# Mutating a minibinder against a Pseudoxanthomonas Tdi1-domain protein

The target is a Pseudoxanthomonas protein containing the C-terminal domain of the type VI secretion immunity protein Tdi1.

The target sequence, which may be one domain of the protein: MAITLDELSVALGEAGRDTLLADWHWLTGEGVQPLMLTLAGDAFVQLVGDDGIYLLDCAQGLLQKVADDVPEFLAQLGNADFVADAFRFDLVAPRIREGGLPAAGQVLALRVPLPLGGLLETDNLEPAELAAHFALTGQLHAQVAALAPGQAVSDISFATE

The starting binder, two helices and 64 residues: SEEARREFEEEMEELMEEYQELMAEIREAEAAGEDDEELKELYEEKSEVIQEMIRLAVSYYANQ

The two are predicted to dock like this:
Amino acid sequence: MAITLDELSVALGEAGRDTLLADWHWLTGEGVQPLMLTLAGDAFVQLVGDDGIYLLDCAQGLLQKVADDVPEFLAQLGNADFVADAFRFDLVAPRIREGGLPAAGQVLALRVPLPLGGLLETDNLEPAELAAHFALTGQLHAQVAALAPGQAVSDISFATE
Amino acid sequence: SEEARREFEEEMEELMEEYQELMAEIREAEAAGEDDEELKELYEEKSEVIQEMIRLAVSYYANQ
């Protein structure tokens, strides 16, 4: 059974749209506009003053440009290789085949986040509510980012290759 | 189908025109120094048009 792009996406809904990414503003800025949500728990967004489309990678805490403008992004949604990569097809498809789609308003989030020792693998997925998922991942990665500069200096002082 | 492709292209063209008009309106508002609340409203309108274009594209690609 083929998994469609619609099944790899989660509806934004009208409620919570203005605040959905509030815990990510440290990375995206406050005027960020969510455009599309993935089942894997990421978001395509547009930033203030920037015509590009960015993927907010909630697993890694990264913001990555995926298209220079809207027309390019719309074309990429028809590109199988782009969709497989950006929507994490290999990660989520086995979970969908085994256990079906989660409930409306849910994503497949990492049960144990990567910074806490979790692995990016299908067995580490569990359904999570949209608002809780973005809030928790945003708060976690804000703390990880705040430590990285100071720890990088400290850890390099004692690290051996 | 050819009919579905034509309908998609016509609807997308209308949305793209609306998007381009909003882009121009935002550029004019920024050049005029309009306040943050008016700019925020324009960015939100643009985001809604983009979301409509996305929904149209997703629906079209799902039926290919």

The site spans a strand stretch from target Gln33 to Met36, a helix from Val70 to Gly78, and neighboring helix and loop residues. The binder's second helix lies across it, with the first alongside.

All structures and outcomes here come from computational prediction, not measurement. Each variant is built on and compared with the template, the best design so far. Mutations are always in the binder.

## Met53Lys

Problem: How does Met53Lys fare against the template?

Solution: It is predicted to fare far worse. Met53, on the second helix, rests against target Val70 and Leu74. Lysine keeps only Leu74, and binder Tyr61 loses its hydrogen bond to that residue's backbone. A charged tip probably suits this greasy patch poorly.

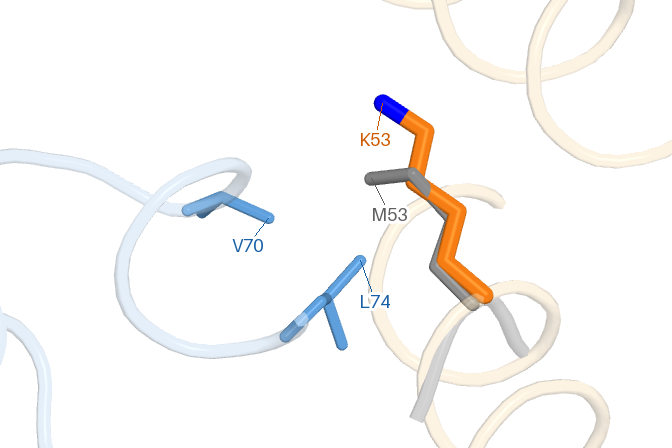
Met53Lys with target Val70 and Leu74, showing the old side chain in gray, the new one in orange and target residues in blue. Dashes in these pictures mark polar contacts in a single prediction; the text follows the consensus of the predictions, so the two can differ.

## Tyr19Lys

Problem: Does Tyr19Lys leave affinity intact?

Solution: Yes, predicted affinity is about the same. On the first helix, lysine touches target Val70 just as tyrosine does, perhaps through its hydrocarbon stem. Elsewhere, binder Lys40 gains a salt bridge to target Asp18, with no net benefit. The template keeps Tyr19.

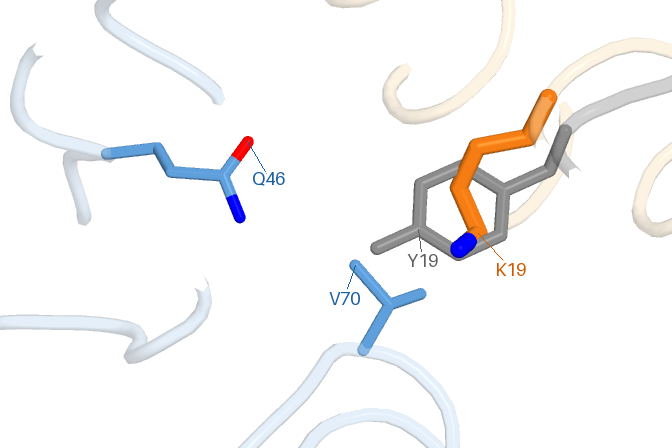
Tyr19Lys with target Gln46 and Val70.

## Ser47Ala + Tyr61Met

Problem: Could Ser47Ala + Tyr61Met cost the binder some grip?

Solution: No, the modelled grip stays about as before. Both positions are on the second helix. Alanine keeps serine's contact with target Gln33. Methionine holds on to target Leu77 but gives up tyrosine's contact with Gly78 and its hydrogen bond to the Leu74 backbone. That bond seems dispensable in this pairing. Neither mutation is kept.

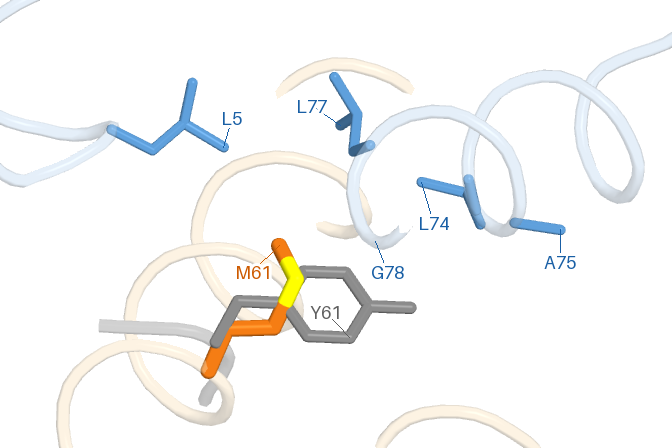
Tyr61Met with target Leu74, Leu77 and Gly78.

## Val58Phe

Problem: How does Val58Phe compare with the template?

Solution: It fares worse in the prediction. Val58, late in the second helix, sits against target Leu5 and Asp6. Phenylalanine keeps both and also reaches Met36 and Leu77. More contact need not mean a better fit, and the rigid ring may crowd this corner.

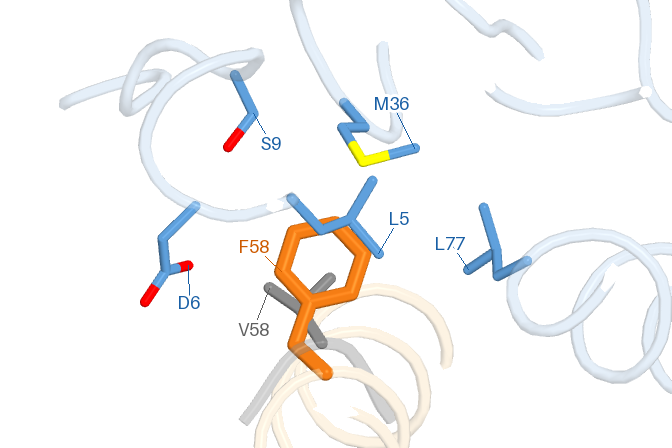
Val58Phe with target Leu5, Asp6, Met36 and Leu77.

## Ser47Ala

Problem: Does Ser47Ala alone preserve affinity?

Solution: Yes, computed affinity is essentially intact. Alanine still meets target Gln33, and binder Glu48 picks up a salt bridge to target Arg17. The serine hydroxyl appears optional, but removing it brings no advantage, so the template stands.

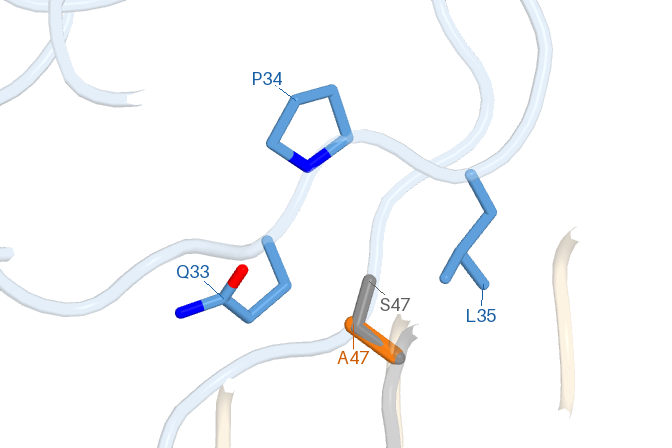
Ser47Ala with target Gln33, Pro34 and Leu35.

## Met12Phe + Gln51Leu

Problem: Could Met12Phe + Gln51Leu loosen the binder's hold?

Solution: Yes, the predicted hold is far looser. Phe12, on the first helix, retains methionine's contact with target Leu74. Gln51, midway along the second, touches target Leu12 and Leu35 and hydrogen bonds to the Pro34 backbone. Leucine keeps only Leu35.

Binder Ser47 also leaves target Gln33, while binder Glu48 and Tyr61 gain contacts with target Arg17 and Leu5, respectively. The missing hydrogen bond is a plausible cause, though either mutation could contribute.

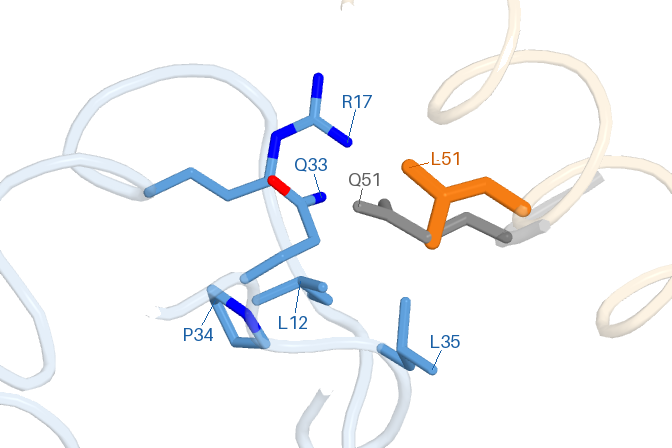
Gln51Leu with target Leu12, Pro34 and Leu35.

## Ile54Thr

Problem: How does the Ile54Thr variant fare?

Solution: It is predicted to fare worse. Ile54 sits centrally, among target Leu35, Met36, Phe73 and Leu77. The smaller, more polar threonine reaches only Phe73, and binder Tyr61 loses its backbone partner, target Leu74. A new hydrogen bond from binder Ser47 to target Gln33 and a contact from binder Ala62 to target Asp6 do not compensate. The likely cost is an underfilled hydrophobic pocket.

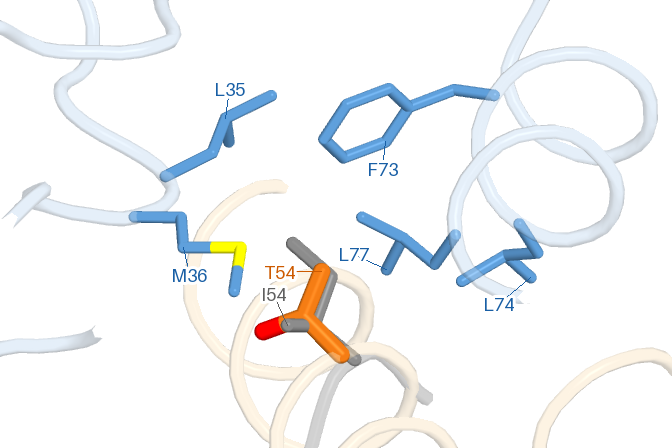
Ile54Thr with target Leu35, Met36, Phe73 and Leu77.

## Val58Asn + Tyr61Leu

Problem: Does affinity survive Val58Asn + Tyr61Leu?

Solution: No, predicted affinity drops sharply. Asn58 keeps target Leu5 but loses Asp6. Leu61 still lies against target Leu77 and Gly78 but cannot hydrogen bond to Leu74. Since the Met61 variant manages without that bond, a polar asparagine beside Leu5 is a reasonable suspect, but the two effects are not separated.

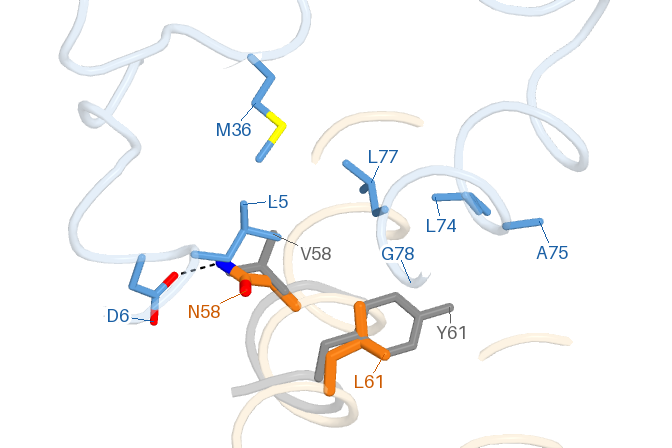
Val58Asn + Tyr61Leu with target Leu5, Asp6, Leu74, Leu77 and Gly78.

## Tyr43Leu + Ser47Val

Problem: Could Tyr43Leu + Ser47Val weaken the grip?

Solution: Yes, the modelled grip weakens. Tyr43, early in the second helix, leans on Val48 in a target loop, whereas leucine finds no lasting partner. Val47 still touches target Gln33. Farther away, binder Met12 and Tyr61 lose their links to target Leu74, and binder Gln51 loses target Leu12. The helices may have shifted, and either mutation could be responsible.

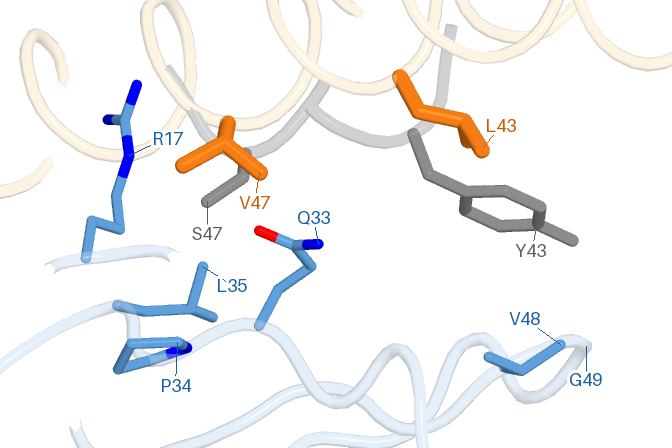
Tyr43Leu + Ser47Val with target Gln33, Val48 and Gly49.

## Glu14Pro + Glu44Val

Problem: How does Glu14Pro + Glu44Val fare against the template?

Solution: It is predicted to fare better, and it becomes the template. Glu44, on the second helix, places a negative charge near target Asp18. Valine removes that charge and only grazes target Gln33, so relief of repulsion is a plausible explanation.

Position 14, on the first helix, has no consistent target contact before or after. Proline usually strains a helix, and its role here is unclear. Neither mutation can take sole credit.

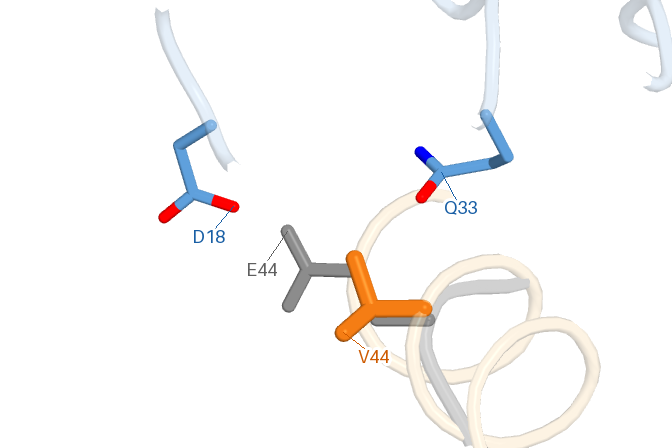
Glu44Val with target Asp18 and Gln33.

## Val58Ile

Problem: Does Val58Ile leave affinity intact?

Solution: Yes, expected affinity is about unchanged. Isoleucine keeps target Leu5 and Asp6 and adds Met36. This corner seems to accept one extra carbon more readily than a whole ring, without rewarding it. Val58 stays.

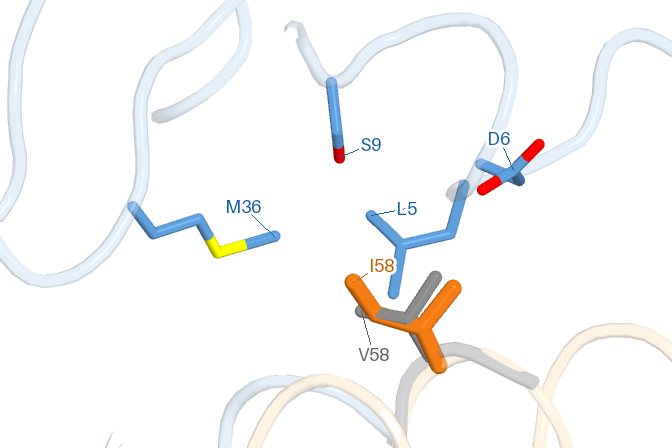
Val58Ile with target Leu5, Asp6 and Met36.

## Tyr61Val

Problem: Could Tyr61Val cost the binder some grip?

Solution: Yes, the predicted grip loosens. Valine gives up target Leu77, Gly78 and the Leu74 hydrogen bond, touching Leu5 instead. The tolerated methionine still reaches Leu77, which suggests that valine is too short to cover this end of the target helix.

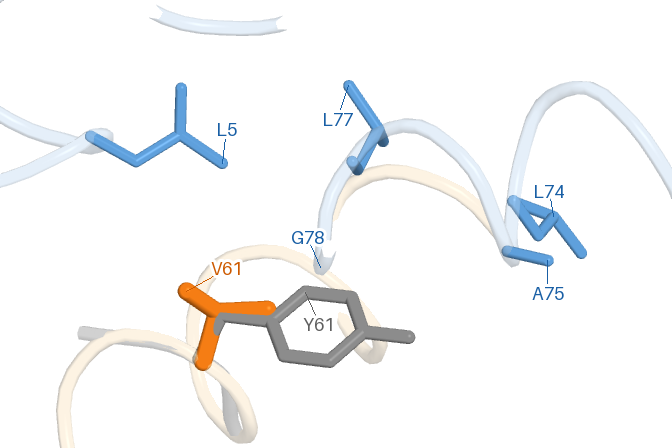
Tyr61Val with target Leu5, Leu74, Leu77 and Gly78.

## Met16Gln + Ala57Tyr

Problem: How does Met16Gln + Ala57Tyr compare with the template?

Solution: It fares far worse in the model. On the first helix, Met16 rests on target Pro71, a contact glutamine loses. On the second, Ala57 only brushes target Leu74 and Leu77, while tyrosine presses against both and hydrogen bonds to the Leu74 backbone.

Meanwhile, binder Met12 loses target Leu74, and binder Met53 loses both Val70 and Leu74. The ring may wedge the surfaces apart, although the polar Gln16 could also be to blame.

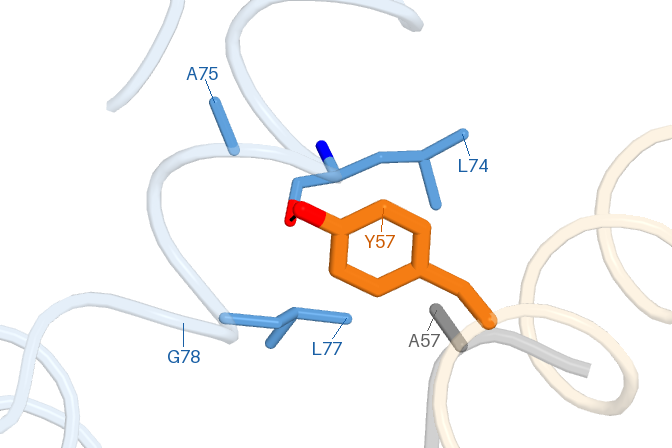
Ala57Tyr with target Leu74 and Leu77.

## Gln51Trp

Problem: Does Gln51Trp preserve affinity?

Solution: No, computed affinity falls. Tryptophan keeps target Leu12, Leu35 and the Pro34 hydrogen bond, and adds Arg17 and Gln33. However, binder Tyr43 loses its contact with target Val48 and a hydrogen bond to the Gly49 backbone. Accommodating the large ring may pull that end of the helix off the loop.

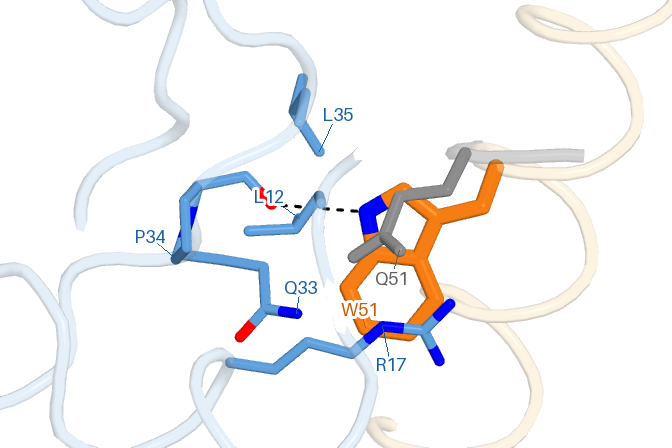
Gln51Trp with target Leu12, Arg17, Gln33, Pro34 and Leu35.

## Gln51Glu

Problem: Could Gln51Glu weaken the binder's hold?

Solution: Yes, the hold is predicted to weaken. Glutamate keeps target Leu12 and forms a salt bridge with Arg17, but loses Leu35 and the Pro34 hydrogen bond. Unlike glutamine, a charged glutamate cannot donate to a backbone carbonyl. Together, the variants here suggest a need for both a hydrogen bond donor and modest size.

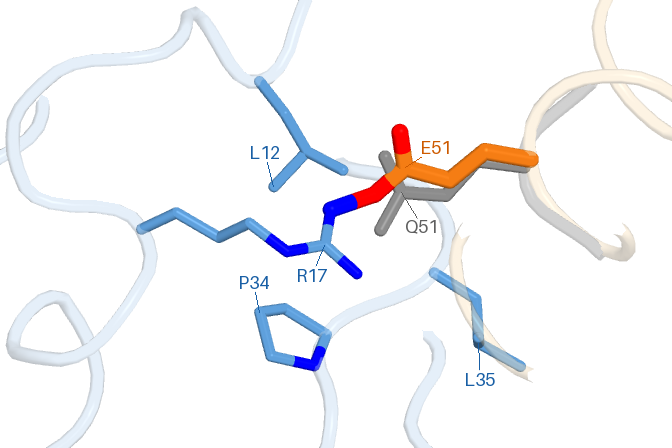
Gln51Glu with target Leu12, Arg17, Pro34 and Leu35.

## Ile50Trp

Problem: How does the Ile50Trp variant fare?

Solution: It is predicted to fare far worse. Ile50, on the second helix, fits against target Leu35 and Val70. With tryptophan, the modelled placement is too uncertain to read contacts from. The ring may simply be too large for the space.

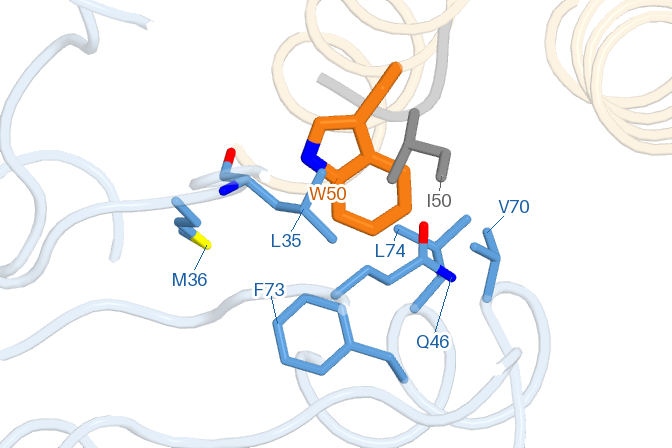
Ile50Trp with target Leu35 and Val70.

## Met23Arg

Problem: Does Met23Arg leave affinity intact?

Solution: Predicted affinity actually increases, and the mutation is kept. Met23, on the first helix, hardly reaches Asp51 in a target loop. Arginine forms a salt bridge with it. A long, positive side chain likely suits this acidic edge, adding attraction without displacing the hydrophobic core.

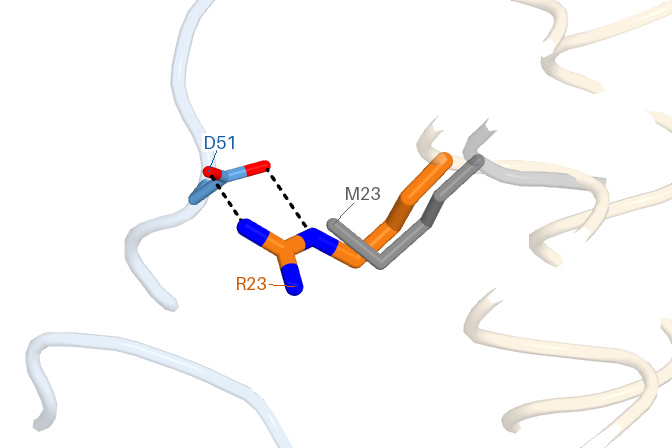
Met23Arg with target Asp51.

## The resulting design

The best design carries Glu14Pro + Met23Arg + Glu44Val. It is predicted to bind better than the start, with a confidently modelled interface.

Its sequence: SEEARREFEEEMEPLMEEYQELRAEIREAEAAGEDDEELKELYVEKSEVIQEMIRLAVSYYANQ

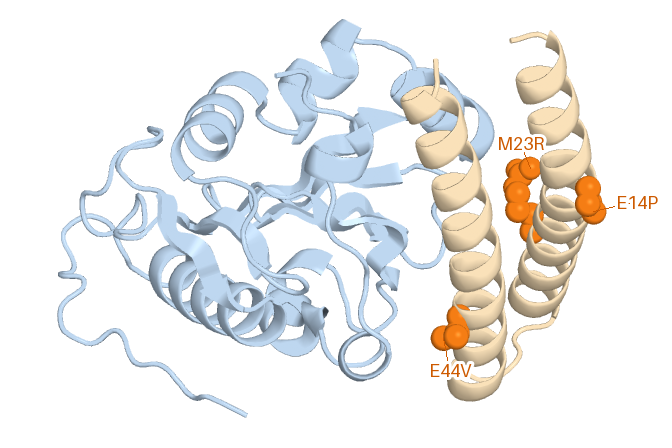
The whole final complex, with the target in pale blue, the binder in pale orange and side chains that differ from the start as orange spheres.

## What this target wants

The predictions favor a closely fitted hydrophobic core. Binder Ile50, Met53 and Ile54 cover target Leu35, Met36, Val70, Phe73 and Leu74, supported by binder Met12 and Met16. Charge at 53, a small polar residue at 54 and great bulk at 50 are all disfavored.

Around that core, they favor glutamine at binder position 51 to bond with the target Pro34 backbone, valine or isoleucine at 58, and enough length at 61 to reach target Leu77. Large rings at 51 and 58 add contacts yet lower predicted affinity. Keeping Tyr43 and a small residue at 57 looks prudent, though both were changed only in pairs. Position 19 tolerates lysine, and 47 tolerates alanine.

At the rim, the predictions favor arginine at binder position 23, facing target Asp51. They also hint at avoiding negative charge at 44, near target Asp18, although that gain comes together with Pro14.